The target was a DUF4279 domain-containing protein, possibly represented here by a single domain. Its binding site was largely helical, with contributions from loops and a strand, and the binder was a nanobody. None of the binders described was made or assayed, so both the structures and the effects on binding are predictions.

Target sequence: MNKTKVKVEFVIVGDEFNPGLVTEKLQINPNEYWVKGDDIKGRNIKRKDSCWIIGTEYEESSDINNQIIKVLNKIQDKKSNLCELGEYFNLEYILLIIINIEENEKPAIYFENEVIQFMNDIKGKIDIDLYIF

Starting nanobody, numbered sequentially along the chain: EVQLVESGGGLVQPGRSLTLSCAASGFTVSSSVMGWYRQAPGKQRELVAAIDGPYTLYADSVKGRFTISRDNAKNSIYLQMNSLRPEDTALYYCARISLNGDGKLSVVWGQGTQVTVSS

In silico complex, binder last:
């Protein structure tokens, strides 16, 4: 049977920034990226902004913090670089938490001070997408 | 063929100014992320400045002293270096910055031009 899964992504969004410069500055390869105007596969529409994403895969989880910490560990020493990039390129930072609940097995959902402070320091937001099956 | 040719390096005294130039061929500078890197003896190559459309970005160590610019008609970029310090001594590279299809950094380099700041 299916089990509850969690995926956590750190998403950088901006108008016409180039993901290559983000990769160079952070020294982190993105899991996914696009630039404004790229075609969206299988659709007759184009990307309206540029994006750079790292994250986990969907993982069986009883606590969202198990995935959050994996993402935070990759970027926790990049705070000043993220602030600089955000200033120069007018970027938005989003910690996206995707929860697919199966069999009414809800994970623990809470945020530690470390995550709250990090996202605040880079002027980012936390976004939760919750799907119940 | 993609080529980047740097020029304008030299020996200068501390506090003086120098302008580096980079002529590009085989691609259009105006549609690319371009940058200047430098490598001091015994150190790793580091990004000094980058330009991406209307946006510029600088290393903390050069903010307020260096200015990157672009001339689309000449398909060239420049680095104006003011208030030079001995620690700016390095081989300076012009670069095009992009990602490969797998999301890994791809940087095309020029041959470099030496800047030496010494009394």
């Amino acid at each position: 049977m299916n089990k509850t899964k969690v995926k956590v992504e750190f998403v950088i969004v901006g108008d016409e920034f180039n993901p290559g410069l983000v990769t160079e500055k952070l020294q982190i390869n993105p899991n996914e990226y696009w630039v404004k105007g790229d075609d969206i596969k299988g659709r007759n529409i184009k990307r309206k902004d540029s994006c750079w994403i790292i994250g986990t895969e969907y993982e069986e989880s009883s606590d969202i913090n198990n995935q959050i910490i994996k993402v935070l560990n990759k970027i926790q020493d990049k705070k000043s670089n993220l602030c600089e990039l955000g200033e120069y390129f007018n970027l938005e930072y989003i910690l996206l938490i995707i929860i697919n609940i199966e069999e009414n097995e809800k994970p623990a959902i809470y945020f530690e001070n470390e995550v709250i402070q990090f996202m605040n320091d880079i002027k980012g937001k936390i976004d939760i997408d919750l799907y119940i099956f | 063929e993609v080529q980047l040719v740097e020029s304008g390096g030299g020996l200068v005294q501390p506090g003086r100014s120098l302008t580096l130039s980079c002529a590009a061929s085989g691609f259009t500078v105006s549609s690319s992320v371009m940058g200047w890197y430098r490598q001091a003896p015994g150190k790793q190559r580091e990004l000094v400045a980058a330009i991406d459309g209307p946006y510029t970005l600088y290393a903390d160590s050069v903010k307020g002293r260096f200015t990157i610019s672009r001339d689309n008609a000449k398909n060239s970029i420049y680095l104006q270096m003011n208030s030079l310090r001995p620690e700016d001594t390095a081989l300076y590279y012009c670069a095009r910055i992009s990602l490969n299809g797998d999301g890994k950094l791809s940087v095309v380099w020029g041959q470099g031009t030496q800047v030496t700041v010494s009394s």

In the starting model, binder V33 in CDR1 rested on target N18 and L21, while Y55 and L57 in CDR2 met target F89 and Y88, respectively. In CDR3, L99 lay across target P19, G20, T23 and Y33, N100 made a backbone hydrogen bond to target Y33, K104 touched target N29, and L105 covered target T23 and E24. From the framework, Y37 hydrogen-bonded to target E24, and K63 formed a salt bridge with target E84, which also lay near the like-charged binder D60. This nanobody was the initial working design, the best so far, on which new edits were made and against which they were judged.

The first design combined Y55->F and K104->L, which in the model seemed to hurt binding. The edits removed a hydroxyl from the ring against target F89 and a positive charge beside target N29. No reliable pose emerged, so neither edit could be singled out, and both were dropped.

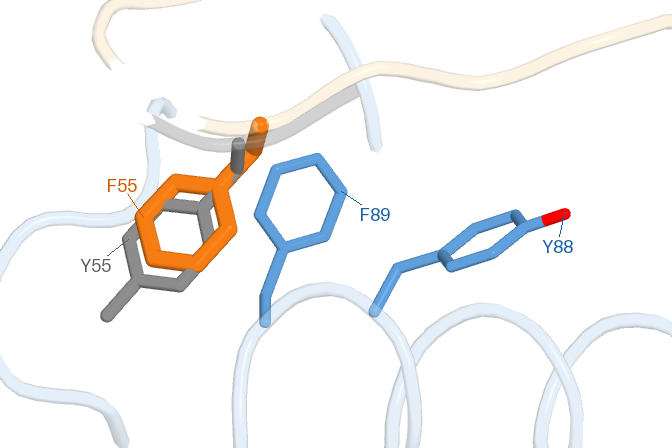
Y55->F near target Y88 and F89, with the old side chain in gray, the new one in orange and target residues in blue. The close-ups each come from a single predicted structure, whose polar contacts are dashed; some don't hold up in repeat predictions, and the text doesn't count them.

With L57->M, predicted affinity was roughly maintained. Leucine had touched target Y88, whereas the longer, more flexible methionine also reached target K25, L85 and F89. The wider contact brought no clear benefit, and the working design stayed as it was.

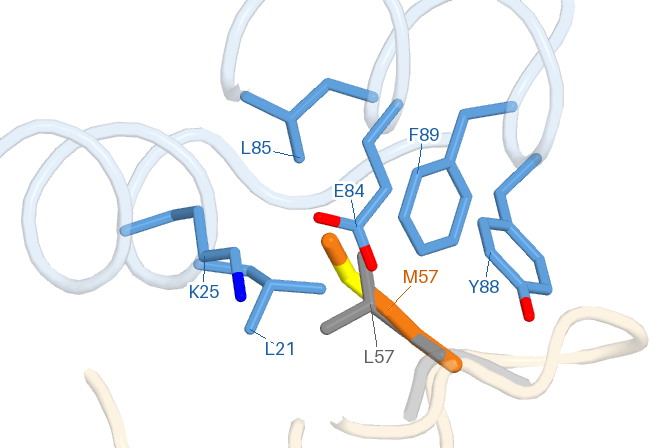
L57->M among target L21, K25, E84, L85, Y88 and F89.

In the Y55->M design, the binder's modelled hold was weaker. A flexible chain replaced the ring that had rested on target F89, and the complex could not be placed with confidence. The position may prefer a more rigid side chain, and tyrosine was retained.

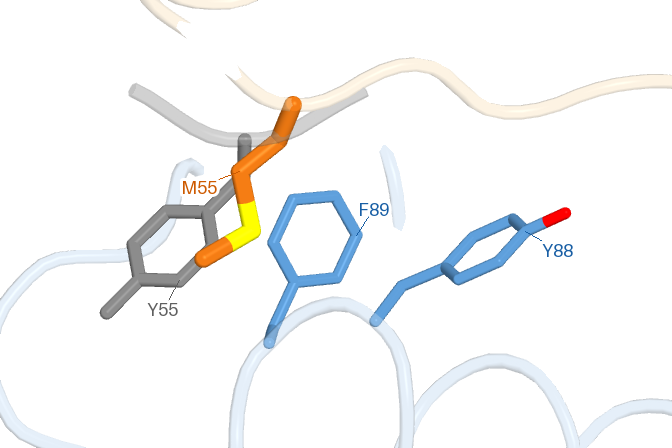
Y55->M beside target Y88 and F89.

After V33->A and L57->M together, computed binding moved sharply upward. Alanine kept valine's contacts with target N18 and L21, and methionine extended from target Y88 to K25 and F89. Elsewhere, binder I97 now met target G20 and L21, and binder L99 reached target P30. Because L57->M alone had made little difference, the gain pointed to V33->A, by itself or in concert with methionine. The smaller side chain probably let CDR3 settle closer to the target. This became the working design.

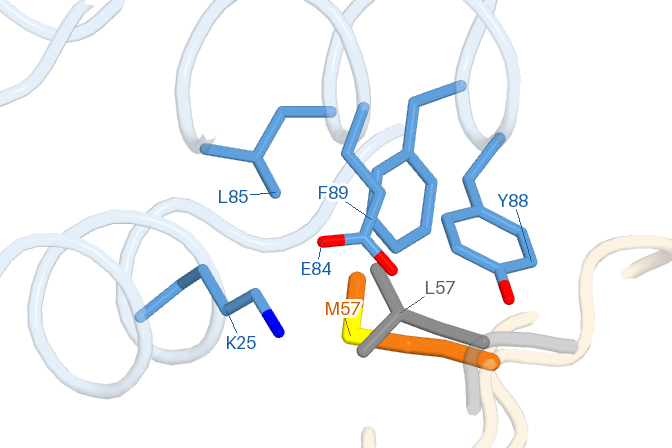
L57->M with target K25, E84, L85, Y88 and F89.

The L105->I design was predicted to perform worse than the working design. Isoleucine touched target G20, T23 and E24 just as leucine had, but binder M57 lost target Y88, and binder D60 drew away from target E84. Branching nearer the backbone may have tilted the binder, at a cost that outweighed any relief of charge repulsion. Leucine was kept.

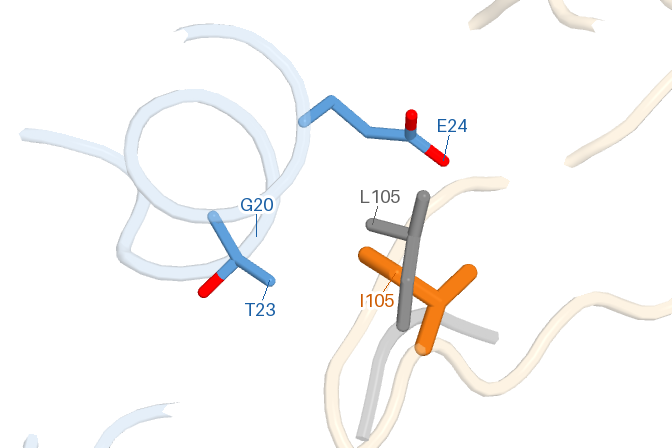
L105->I against target G20, T23 and E24.

Pairing I97->V with D102->P appeared to hurt predicted binding badly. Binder I97 had lain against target G20 and L21, while D102 had no stable partner. The variant gave no dependable pose and was discarded. A shorter side chain could have loosened the packing, or proline could have distorted CDR3.

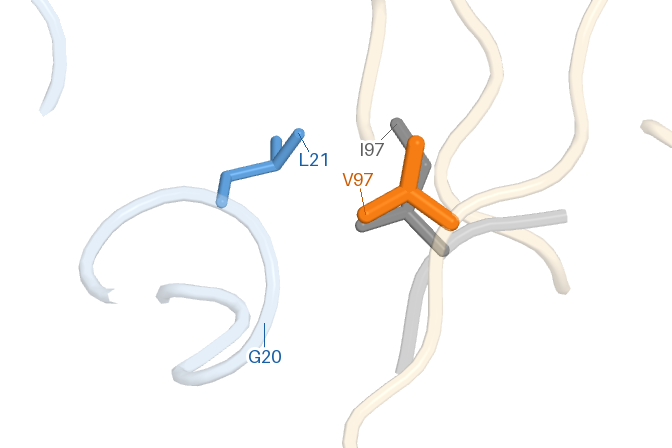
I97->V near target G20 and L21.

With M57->I and N100->W, computed affinity decreased steeply. Methionine had spanned target K25, Y88 and F89, and asparagine had made the backbone hydrogen bond to target Y33. Without a trustworthy structure, the effect of a branched residue in CDR2 could not be separated from that of a bulky ring in CDR3. Neither was carried forward.

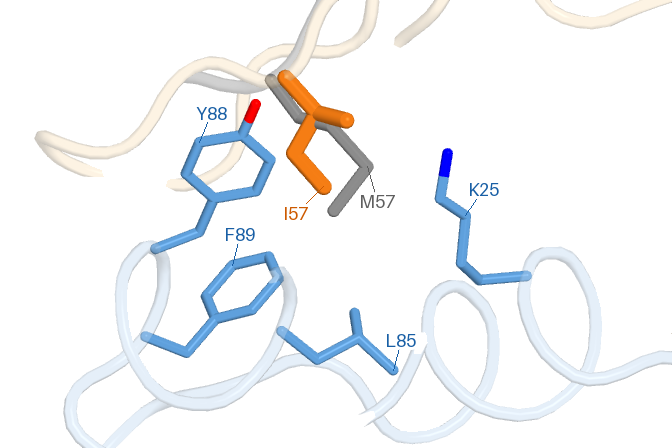
M57->I with target K25, L85, Y88 and F89.

In the design carrying Y55->F and L105->H, the predicted hold was far weaker. In the working design, Y55 lay on target Y88 and F89 and L105 on target G20, T23 and E24, but their replacements could not be positioned reliably. The more polar histidine may have been a poor substitute for leucine, although Y55->F was never tried alone and could also have contributed. Both were set aside.

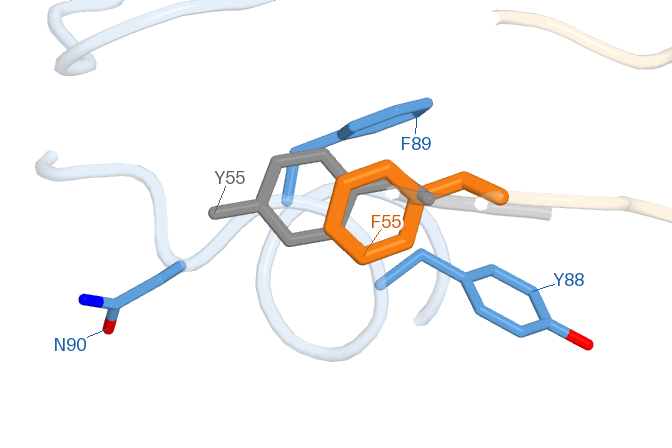
Y55->F beside target Y88, F89 and N90.

After A33->W, modelled binding moved far downward. Alanine had fitted against target N18 and L21, and with tryptophan no convincing pose was found. The large indole probably had no room there, in keeping with the earlier benefit of trimming valine, so alanine stayed.

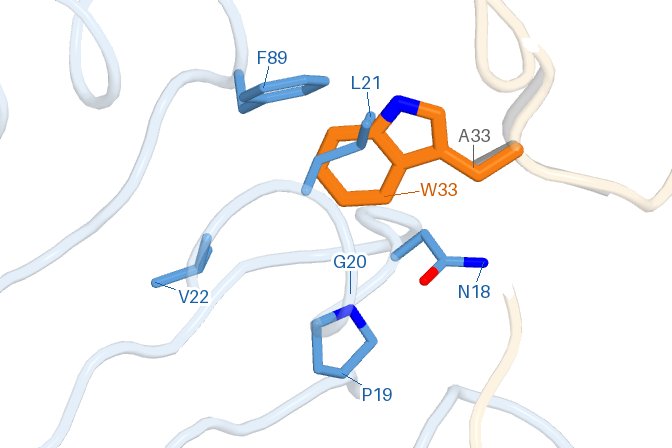
A33->W laid onto the earlier design's pose, with target N18, P19, G20, L21, V22 and F89.

The design with I97->P and G103->V was computed to perform much worse than the working design. Isoleucine had covered target G20 and L21, while glycine had only grazed target N29, P30 and Y33. Both edits restrict the backbone and might have reshaped CDR3, but the pose was too uncertain to show this, and the pair was dropped.

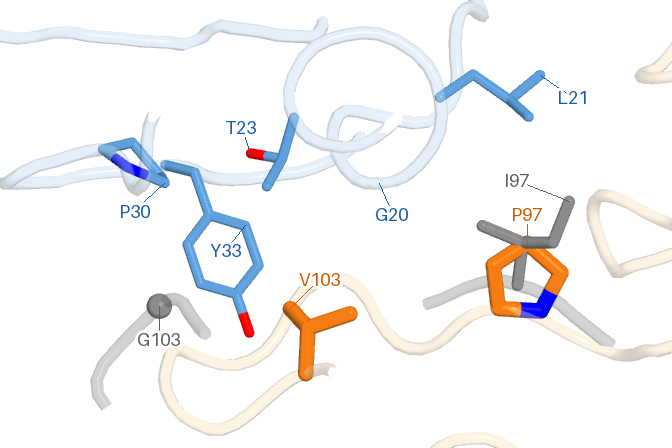
I97->P and G103->V laid onto the earlier design's pose, with target G20, L21, T23, P30 and Y33.

On its own, G103->P seemed to hurt binding in the model. The pose shifted, leaving proline brushing target E24 instead of N29, P30 and Y33. Binder D52 lost its hydrogen bond to the backbone of target N18, binder M57 left target Y88, and binder L99 left target P19. Glycine was retained, its value probably lying in the loop shape it allowed.

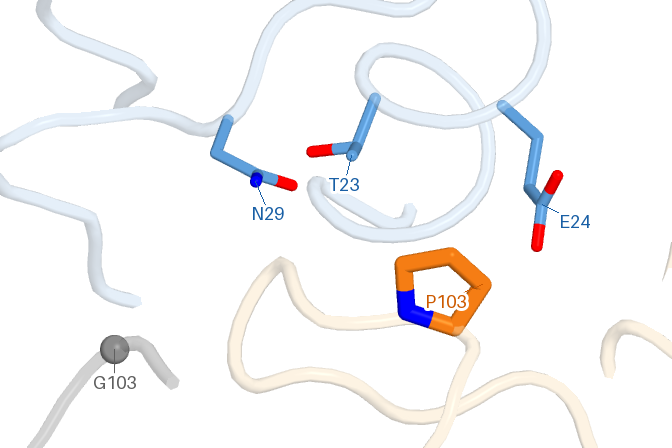
G103->P with target T23, E24 and N29, the old binder laid onto the new pose.

With N100->D, predicted affinity increased. Aspartate made the same backbone hydrogen bond to target Y33 as asparagine, so the contacts did not explain the gain. The two residues are similar in shape, which suggested an effect of the added negative charge. The edit entered the working design.

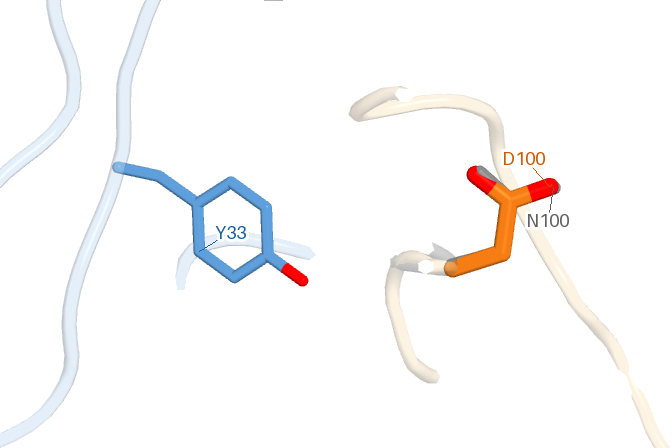
N100->D next to target Y33.

In the A33->N design, the computed hold was much weaker. Asparagine still touched target N18, but both it and binder D52 lost contact with target L21. Binder A50 and M57 met that leucine instead, and M57 also touched target K25, evidently without compensating. A larger, polar amide seemed ill suited to this tight spot beside a hydrophobic residue, and alanine was kept.

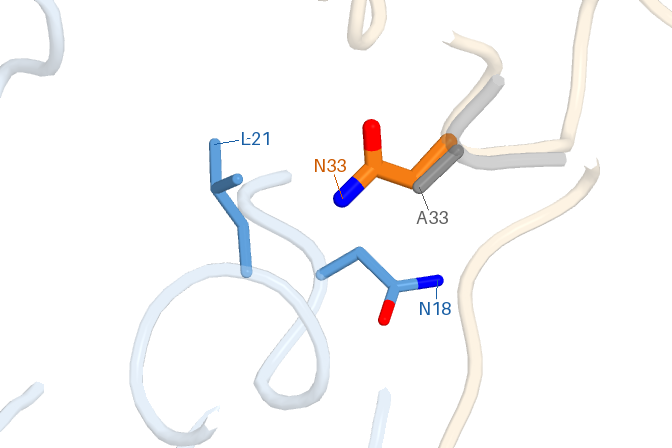
A33->N with target N18 and L21.

After T56->S, modelled binding moved neither clearly up nor down. Threonine and serine alike only skimmed target Y88, so the lost methyl group probably contributed little. The working design was unchanged.

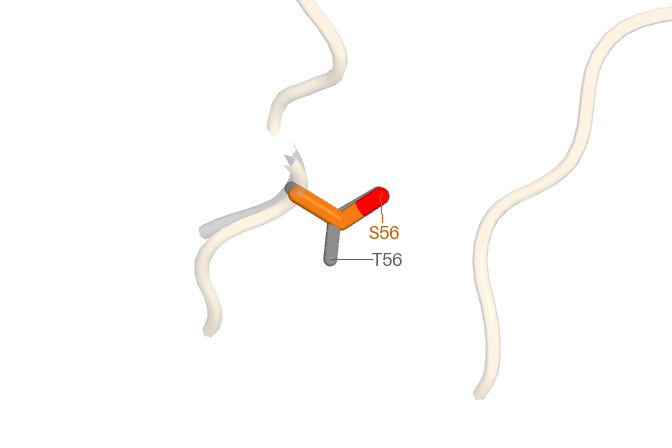
T56->S, with no target residue near enough to be drawn.

The design combining Y55->V and G101->P was predicted to perform better than the working design. Valine preserved tyrosine's contacts with target Y88 and F89, proline stayed at the fringe of target Y33 as glycine had, and binder M57 picked up target K25, a contact that had varied between models. A compact, branched side chain may have suited the aromatic patch, or proline may have steadied CDR3. Neither edit was isolated, and both were kept.

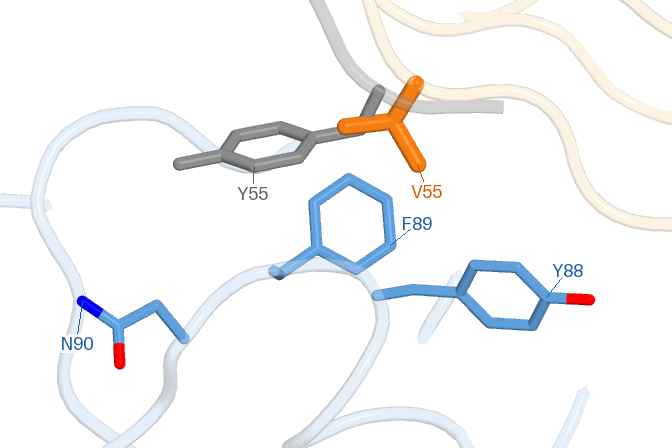
Y55->V beside target Y88, F89 and N90.

This design was the best overall and was predicted to bind far better than the starting nanobody, with a confidently modelled interface. It carried V33->A, Y55->V, L57->M, N100->D and G101->P.

Final sequence: EVQLVESGGGLVQPGRSLTLSCAASGFTVSSSAMGWYRQAPGKQRELVAAIDGPVTMYADSVKGRFTISRDNAKNSIYLQMNSLRPEDTALYYCARISLDPDGKLSVVWGQGTQVTVSS

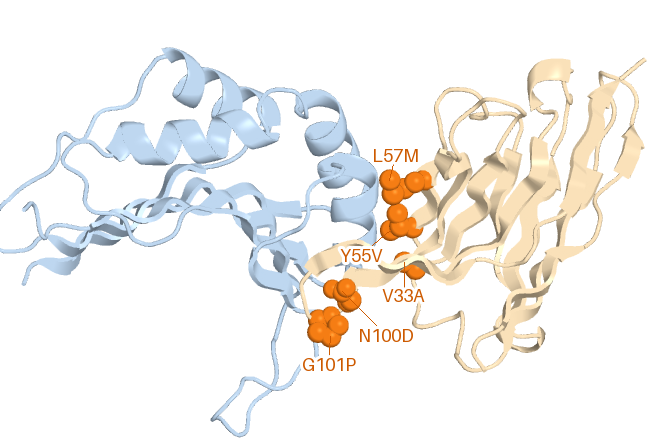
The final complex, with the target in pale blue, the binder in pale orange and side chains that differ from the start as orange spheres.

Taken together, the predictions favored a small alanine at binder position 33 against target N18 and L21, with hydrophobic I97, L99 and L105 from CDR3 covering the helix around target G20. At target Y88 and F89, they favored binder M57 in the presence of A33, and V55 when accompanied by P101. Aspartate was preferred at binder position 100, beside target Y33. Binder Y37, D52 and K63 supplied polar links to target E24, N18 and E84, respectively, although their importance was never probed by an edit.

The predictions argued against a bulky or larger polar residue at binder position 33, methionine at 55, isoleucine at 105 and proline at 103. Replacing I97 or placing tryptophan at 100 also looked risky, though only in paired edits. Overall, this target appeared to reward a close fit and a compatible CDR3 shape more than larger side chains or added contacts.